# Binder edits against phenylalanine--tRNA ligase

The target is phenylalanine--tRNA ligase from Petrosaviidae, possibly a single domain of it.

Target sequence: MAEESILGFLQTNEAISDSQQFAASVGIDHSELESVIKSLRGFEIVDAQEFQQDQWFLKDEGKTYAREGSPEVQLFKAVPPEGIAKEELQRKVTPSVFKLGSSWAVKKKWVEIGRQGVSRKVEHVEDKIQVFLQQIENGKVVDEKDLAELKSRKLIEYKPLKGYTLRRGPKLFQRGKRLQRI

Starting binder: NRERREFLREFRRFLDWNALIFLRFERRFERLRRRGASREEFEKFFRRLRGFLNIFAENLRKFRRKFRRIFGRD

Modelled complex:
Amino acid sequence: MAEESILGFLQTNEAISDSQQFAASVGIDHSELESVIKSLRGFEIVDAQEFQQDQWFLKDEGKTYAREGSPEVQLFKAVPPEGIAKEELQRKVTPSVFKLGSSWAVKKKWVEIGRQGVSRKVEHVEDKIQVFLQQIENGKVVDEKDLAELKSRKLIEYKPLKGYTLRRGPKLFQRGKRLQRI
Amino acid sequence: NRERREFLREFRRFLDWNALIFLRFERRFERLRRRGASREEFEKFFRRLRGFLNIFAENLRKFRRKFRRIFGRD
Repeated sequence: MAEESILGFLQTNEAISDSQQFAASVGIDHSELESVIKSLRGFEIVDAQEFQQDQWFLKDEGKTYAREGSPEVQLFKAVPPEGIAKEELQRKVTPSVFKLGSSWAVKKKWVEIGRQGVSRKVEHVEDKIQVFLQQIENGKVVDEKDLAELKSRKLIEYKPLKGYTLRRGPKLFQRGKRLQRI
Repeated sequence: NRERREFLREFRRFLDWNALIFLRFERRFERLRRRGASREEFEKFFRRLRGFLNIFAENLRKFRRKFRRIFGRD
């Protein structure tokens, strides 16, 4: 139960400064911890002050790219160094990768599409889109200029992340009575 | 010595408090066992027990440091 960890920690510490970090440290989902925090606050066993930190989260398409790679990199990898017929390339990738991946790979000047097919304009590419999306999933900071492409492609969204600062409440000494109720 | 008596009283309360918490974990384990809980439910129980044990261990380290400061003078 998450209650035991909160009460145990507050035995020797005056506060839990960030409930998101606390939940991670004890292996508890924050939504489950939140319900316990609200209960303990209602009984005045703890004081809990809510704070909000807005964060970037992956939308569904962004999650797909983080897992599988961006469509432009998938398309590029399907184009051999000697080139490939357009019809053959279409068969090697999904319709979505062909459509989106070719558009972005041409814009980024990685490939050229002509009468003889699709050819590489560079030897290697880096999947920066995938890397940035994985960094956002891991809670890492990404530069604003790099976020701009992710936003424009609708791969990420900005949402509030709620947390709590907990302190000992006036009825904390009733914790022994509460622990015995089970 | 007042400081020593206060430490012993504080440590006694700490032990009593955590004994109640361990009893709750025991009762939780017995409930899971009686109802034939799944492997996932037992794994979740052990993860939460480990999380608490880490907190308990850190709290105990704080008491050991305080003990050394108060009783460890030559």

All structures and binding changes described here are computed predictions, not laboratory observations.

## Lys62Val

Q: Going by the prediction, would you keep the Lys62Val variant or drop it?

A: Drop it; predicted binding suffers badly. Lys62, in the binder's second helix, hydrogen bonds to the target's Thr12 and Asn13. Valine's side chain cannot do this, and its branched shape suits helices poorly. Either drawback may explain why the variant finds no reliable placement on the target.

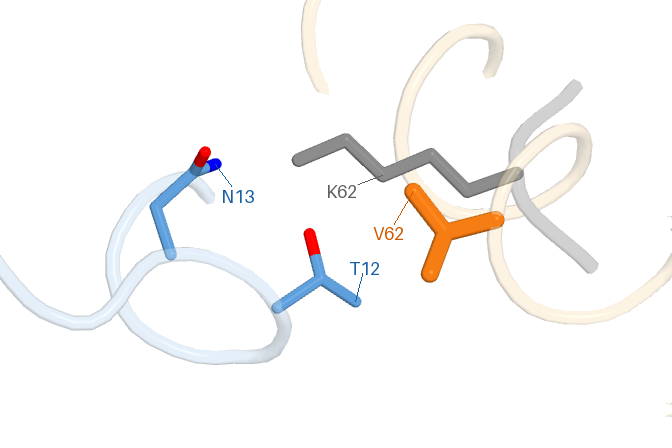
Lys62Val beside Thr12 and Asn13, with the old side chain gray, the new one orange and the target's residues blue. Throughout, dashed lines are the polar contacts of just the one model drawn; some don't hold up in repeat predictions, and the text doesn't count them.

## Asn59Asp

Q: Is the binder predicted to bind better or worse after Asn59Asp?

A: Much worse. Asn59, also in the second helix, hydrogen bonds to the target's Gly8 backbone and to Thr12, against which it also rests. Aspartate is similar in size but lacks the amide's hydrogen bond donor and adds a charge. That probably accounts for the loss of a well-defined complex.

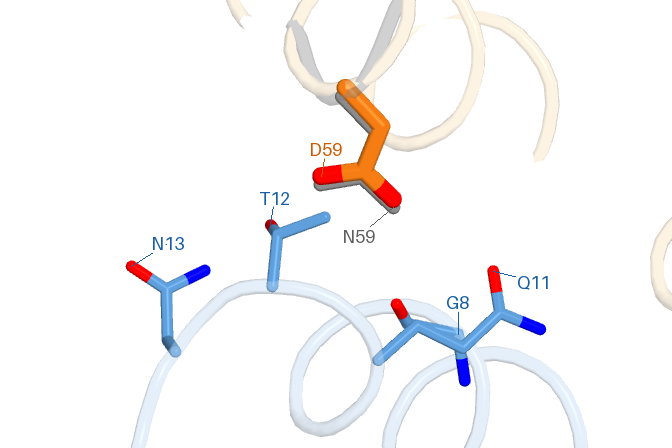
Asn59Asp laid onto the earlier pose, near the target's Gly8, Gln11, Thr12 and Asn13.

## Phe14Asp

Q: Does Phe14Asp reduce the binder's predicted affinity for the target?

A: Yes, sharply. Phe14, in the binder's first helix, lies against the target's Gln11. With aspartate, the binder's position becomes uncertain, plausibly because a small charged group cannot replace the ring's broad nonpolar surface.

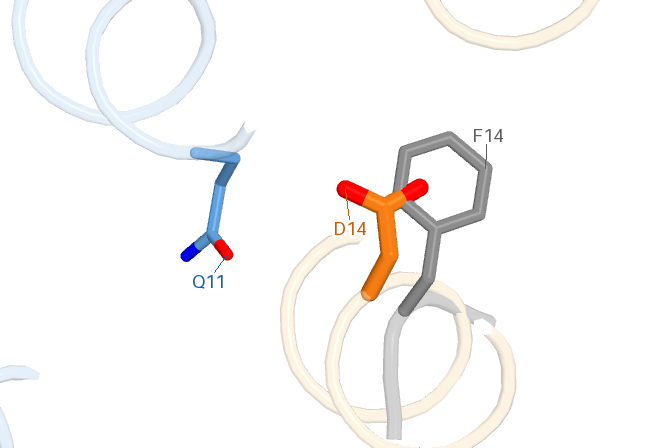
Phe14Asp next to the target's Gln11.

## Arg48Asp

Q: Would you keep or drop the Arg48Asp variant, on its modelled binding?

A: Drop it; modelled binding falls steeply. From the second helix, Arg48 leans on the target's Met1 and forms a salt bridge with Glu32. Aspartate is shorter and reverses the charge, likely turning attraction into repulsion. No dependable arrangement emerges.

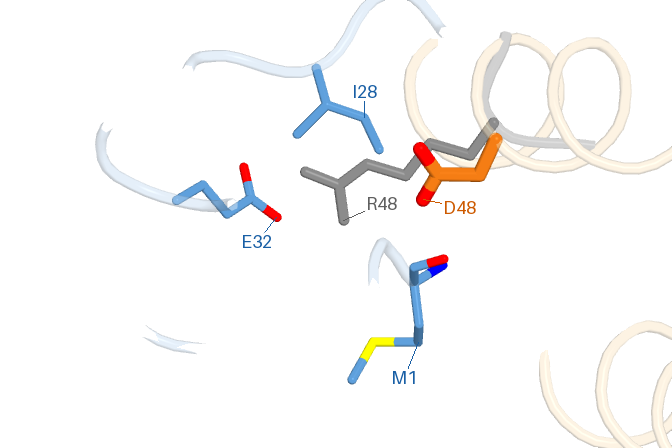
Arg48Asp laid onto the earlier pose, near the target's Met1, Ile28 and Glu32.

## Ile55Val

Q: Would you expect the binder to bind better or worse after Ile55Val?

A: Far worse, the prediction says. Ile55, in the second helix, sits against the target's Ser5, Gly8, Phe9, Phe22 and Val26. Valine is only one carbon smaller, yet the variant has no convincing fit. This design may depend on that extra reach, though the contacts do not establish it. The starting binder remains the best design so far.

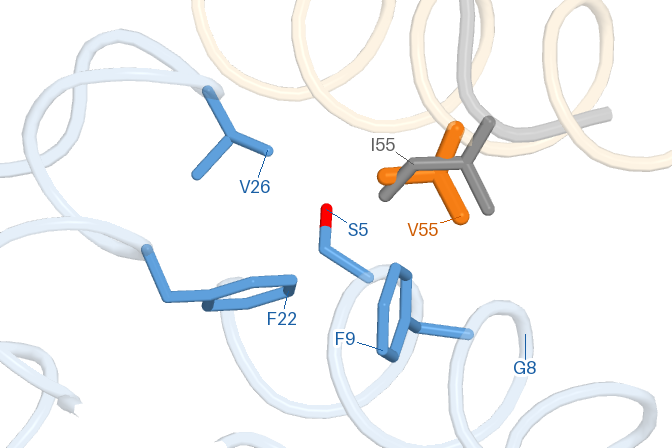
Ile55Val among the target's Ser5, Gly8, Phe9, Phe22 and Val26.

## Ile21Leu

Q: Does Ile21Leu lower the computed affinity?

A: No, it raises it. Ile21, in the first helix, touches the target's Glu4 and Leu179. Leucine keeps both and adds Leu7, so branching farther from the backbone seems to suit this spot.

Other contacts shift too. The binder's Trp17 trades the target's Gly176 for Phe173, and Lys62 settles against Thr12. Meanwhile, the binder's Leu20 leaves the target's Gln180, and Arg24 loses its hydrogen bond to the Arg178 backbone. Ile21Leu is carried forward.

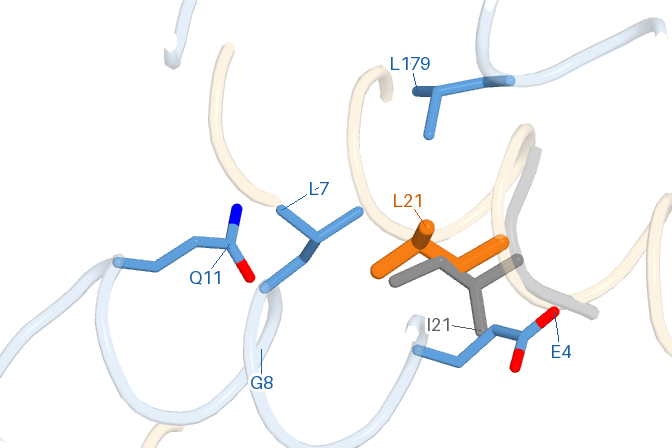
Ile21Leu with the target's Glu4, Leu7, Gly8, Gln11 and Leu179.

## Ile55Val on the Leu21 design

Q: With Leu21 in place, would you keep the Ile55Val variant or drop it?

A: Keep it; predicted binding improves. Here Ile55 touches the target's Ser5, Gly8, Phe9 and Phe22, while valine retains just Ser5 and Phe9. The binder's Lys62 also loses its hold on Thr12. However, new hydrogen bonds join the backbones of the binder's Arg13 and Phe52 to the target's Gln11 and Ser5, respectively, and the binder's Trp17 to the target's Leu7 backbone.

The smaller side chain may let the helices settle differently once Leu21 is present. The same edit hurt the starting binder, so its effect depends on context. The best design so far now carries Leu21 and Val55.

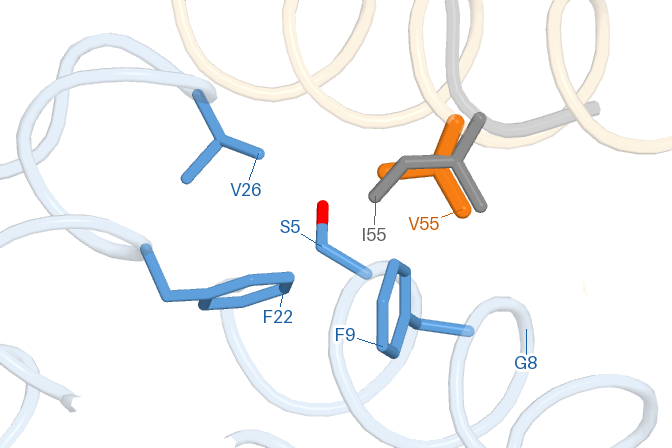
Ile55Val in the Leu21 design, facing the target's Ser5, Gly8, Phe9, Phe22 and Val26.

## Gly51Glu

Q: Is modelled binding better or worse after Gly51Glu?

A: Worse, by a wide margin. Gly51, in the second helix, only grazes the target's Ser5 and Val26. With glutamate, the binder has no clear resting place. Glycine's value may be the room it leaves, which a long, charged side chain would crowd.

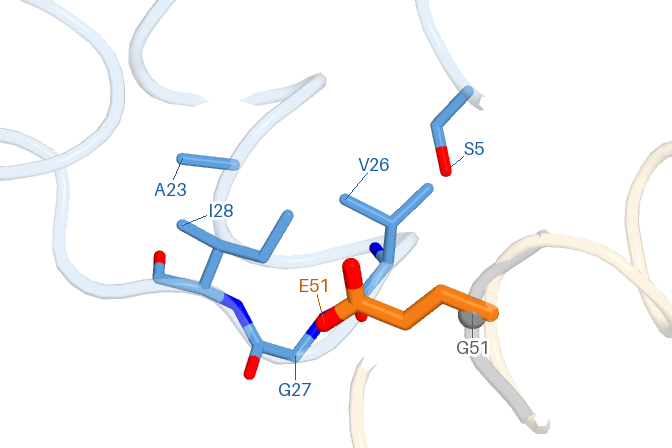
Gly51Glu laid onto the earlier pose, near the target's Ser5, Ala23, Val26, Gly27 and Ile28.

## Lys62Ser

Q: Does Lys62Ser reduce the predicted affinity?

A: No, it leaves it about as is. In this design, the binder's Lys62 merely brushes the target's Asn13, and serine makes no lasting contact. The binder's Asn59 gains a hydrogen bond to Asn13, while its Arg13 backbone loses the one to Gln11. Lysine seems to matter less here than in the starting binder, although serine may also simply be better tolerated than valine. Lys62 stays.

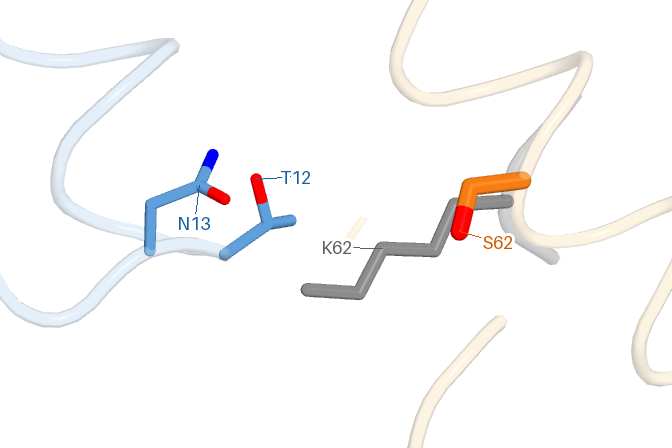
Lys62Ser near the target's Thr12 and Asn13.

## Leu21Met

Q: Would the prediction have you keep the Leu21Met variant or drop it?

A: Drop it; predicted binding is much weaker. The binder's Leu21 nestles against the target's Glu4 and Leu7. Methionine is also hydrophobic, but it is unbranched and more flexible, and the complex becomes uncertain. Shape appears to count as well as hydrophobicity.

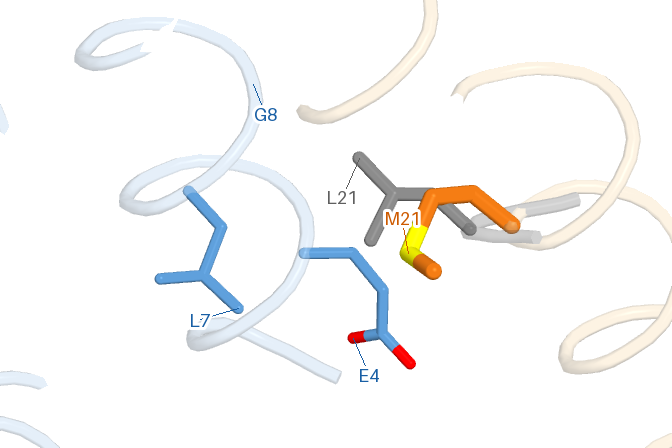
Leu21Met beside the target's Glu4, Leu7 and Gly8.

## Leu21Tyr

Q: Should the binder bind better or worse after Leu21Tyr?

A: Far worse, as computed. Tyrosine brings a large, rigid ring and a hydroxyl to the place where leucine meets the target's Glu4 and Leu7. The variant yields no trustworthy pose, perhaps because the ring is too bulky for this space.

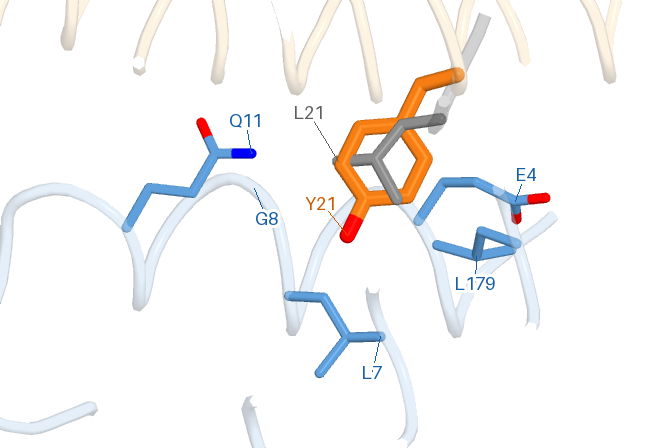
Leu21Tyr with the target's Glu4, Leu7, Gly8, Gln11 and Leu179.

## Leu21Pro

Q: Does Leu21Pro cost the binder any predicted affinity?

A: Yes, a great deal. Proline lacks leucine's reach toward the target's Glu4 and Leu7, and it has no backbone NH for helical hydrogen bonding. It probably distorts the binder's first helix, and no secure fit is found. Leu21 remains in the best design so far.

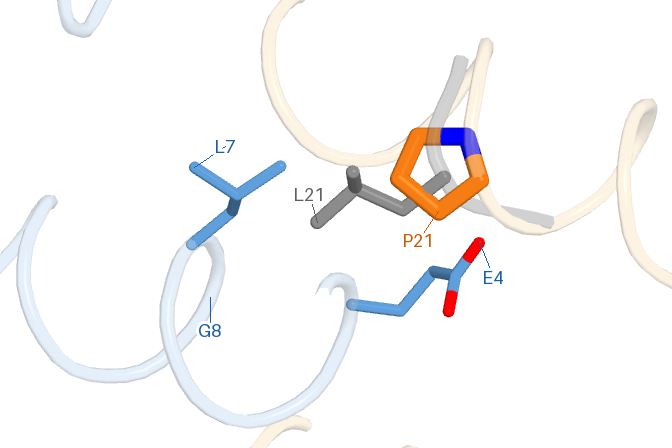
Leu21Pro laid onto the earlier pose, near the target's Glu4, Leu7 and Gly8.

## Arg47Leu

Q: Would you keep the Arg47Leu variant or drop it?

A: Either way; predicted binding hardly shifts. Arg47, in the second helix, only skims the target's Val26, and leucine does the same. The binder's Asn59 picks up a hydrogen bond to the target's Asn13, with no evident benefit. Position 47 seems too peripheral for its charge to matter, and the edit is not carried forward.

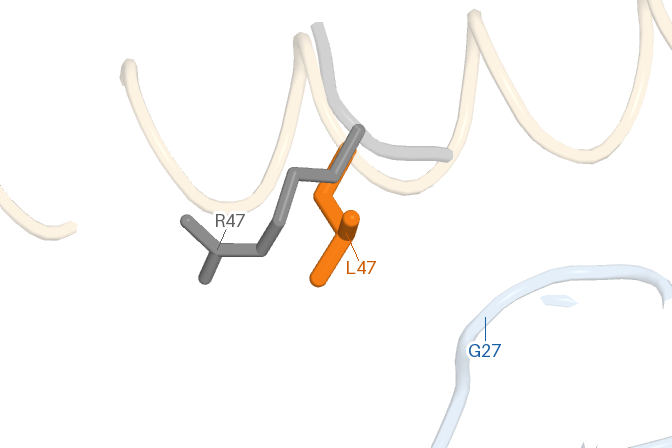
Arg47Leu near the target's Gly27.

## Trp17Glu

Q: Is the binder expected to bind better or worse after Trp17Glu?

A: Much worse. Trp17, in the first helix, contacts the target's Leu7, Gln11, Leu172 and Phe173, and hydrogen bonds to the Leu7 backbone. Glutamate can neither cover this largely nonpolar patch nor donate that bond, which likely explains why the binder no longer docks convincingly.

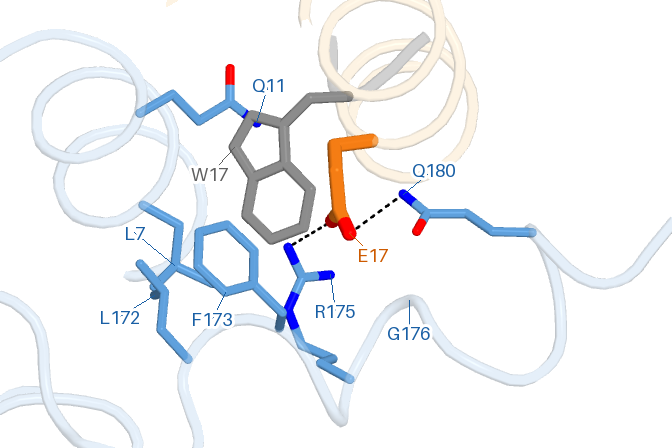
Trp17Glu among the target's Leu7, Gln11, Leu172, Phe173 and Arg175.

## Leu20Tyr

Q: Does Leu20Tyr reduce the modelled affinity?

A: No, it raises it. Leu20, in the first helix, scarcely reaches the target's Arg175, whereas tyrosine lies against it. The binder's Asp16 also gains a salt bridge to that arginine. Aromatic rings pair well with arginine, and this one may hold the loop residue where Asp16 can meet it. Tyr20 joins Leu21 and Val55 in the best design so far.

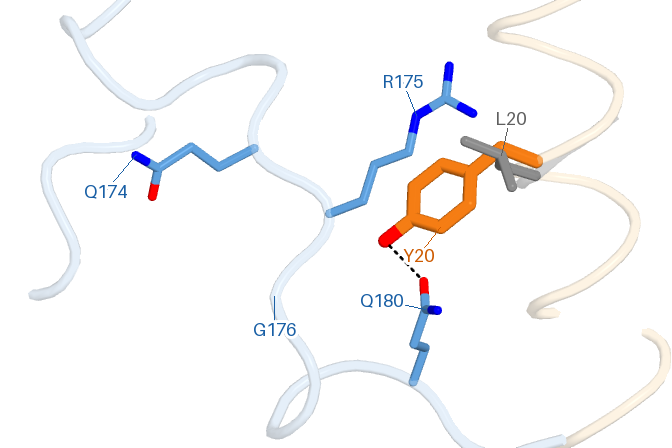
Leu20Tyr beside the target's Gln174, Arg175, Gly176 and Gln180.

## Asn59His

Q: On predicted binding, would you keep the Asn59His variant or drop it?

A: Drop it; predicted binding suffers heavily. The binder's Asn59 still hydrogen bonds to the target's Gly8 backbone and Thr12. Histidine can donate hydrogen bonds too, but its larger ring presumably cannot match the amide's geometry, and the binder's placement becomes doubtful.

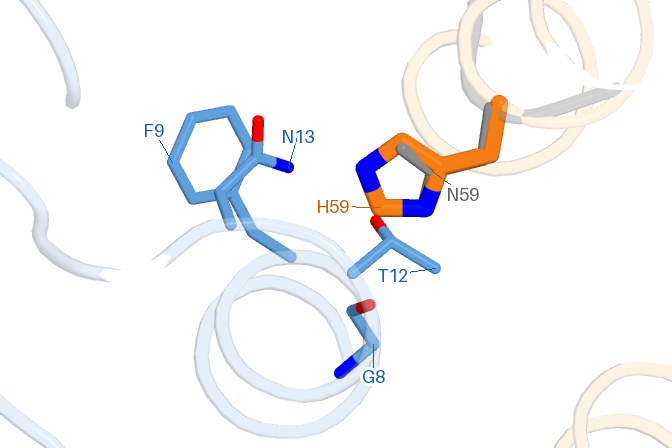
Asn59His laid onto the earlier pose, near the target's Gly8, Phe9, Thr12 and Asn13.

## Arg24Tyr

Q: Would computed binding be better or worse after Arg24Tyr?

A: Far worse. Arg24, in the first helix, forms salt bridges with the target's Glu3 and Glu4, rests on Glu4, and hydrogen bonds to the Leu179 backbone. Neutral tyrosine cannot form salt bridges, a likely reason why no clear binding mode remains.

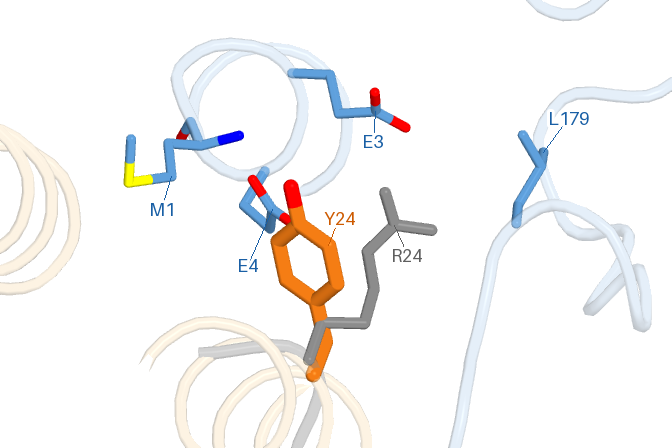
Arg24Tyr laid onto the earlier pose, near the target's Met1, Glu3, Glu4 and Leu179.

## Asn59Tyr

Q: Does Asn59Tyr reduce the expected affinity?

A: Yes, greatly. Tyrosine puts a bulky ring where asparagine bonds to the target's Gly8 backbone and Thr12, and the complex is again poorly defined. Together with the aspartate and histidine variants, this suggests that the site needs a compact, neutral hydrogen bond donor. Asn59 stays.

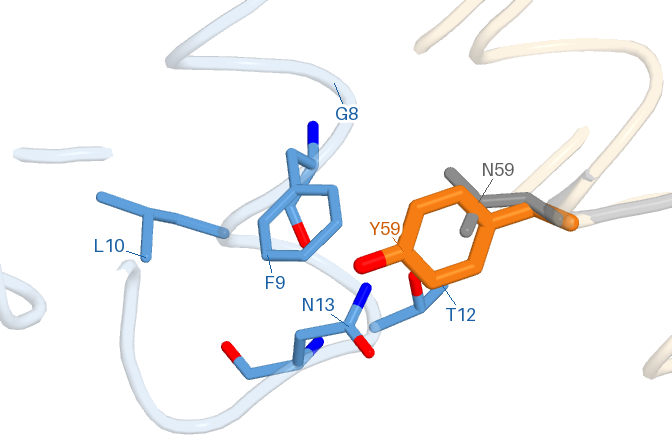
Asn59Tyr laid onto the earlier pose, near the target's Gly8, Phe9, Leu10, Thr12 and Asn13.

## The final design

The best design overall carries Leu20Tyr, Ile21Leu and Ile55Val. It is predicted to bind far better than the starting binder, with a confidently modelled interface.

Final binder: NRERREFLREFRRFLDWNAYLFLRFERRFERLRRRGASREEFEKFFRRLRGFLNVFAENLRKFRRKFRRIFGRD

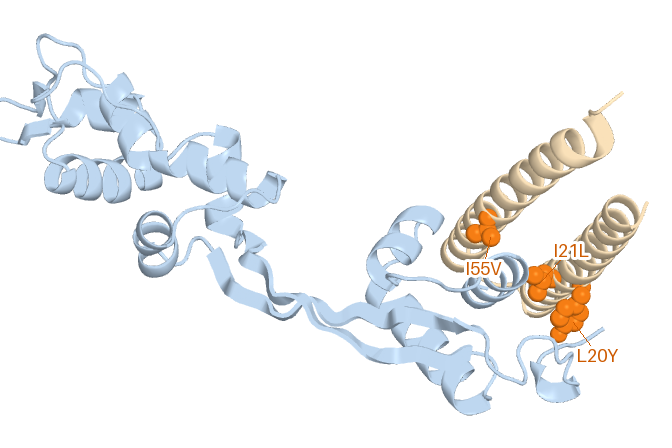
The whole final complex, with the target pale blue, the binder pale orange and the side chains that differ from the start as orange spheres.

## What this target wants from a binder

The predictions favor two helices lying against the target's N-terminal helix and reaching the loop around Arg175. On the binder's first helix, they favor aromatics at positions 14, 17 and 20: in the final design, Phe14 meets the target's Thr12, Trp17 covers Leu7, Gln11, Phe173 and Arg175, and Tyr20 rests on Arg175 with help from the binder's Asp16. Position 21 does best with leucine against the target's Glu4 and Leu7, and position 24 with arginine facing Glu3 and Glu4.

On the second helix, they favor Arg48 opposite the target's Glu32, glycine at 51, and Asn59 bonding to the target's Gly8 backbone and Thr12. Position 55 suits a branched hydrophobic residue against the target's Ser5, Phe9 and Phe22, with valine preferred when Leu21 is present but not in the starting binder. Position 47 tolerates leucine, and 62 tolerates serine in the Leu21 and Val55 design, although valine at 62 fares badly in the starting binder.

The predictions argue against acidic side chains at binder positions 14, 17, 48, 51 and 59, rings at 21, 24 and 59, and methionine or proline at 21.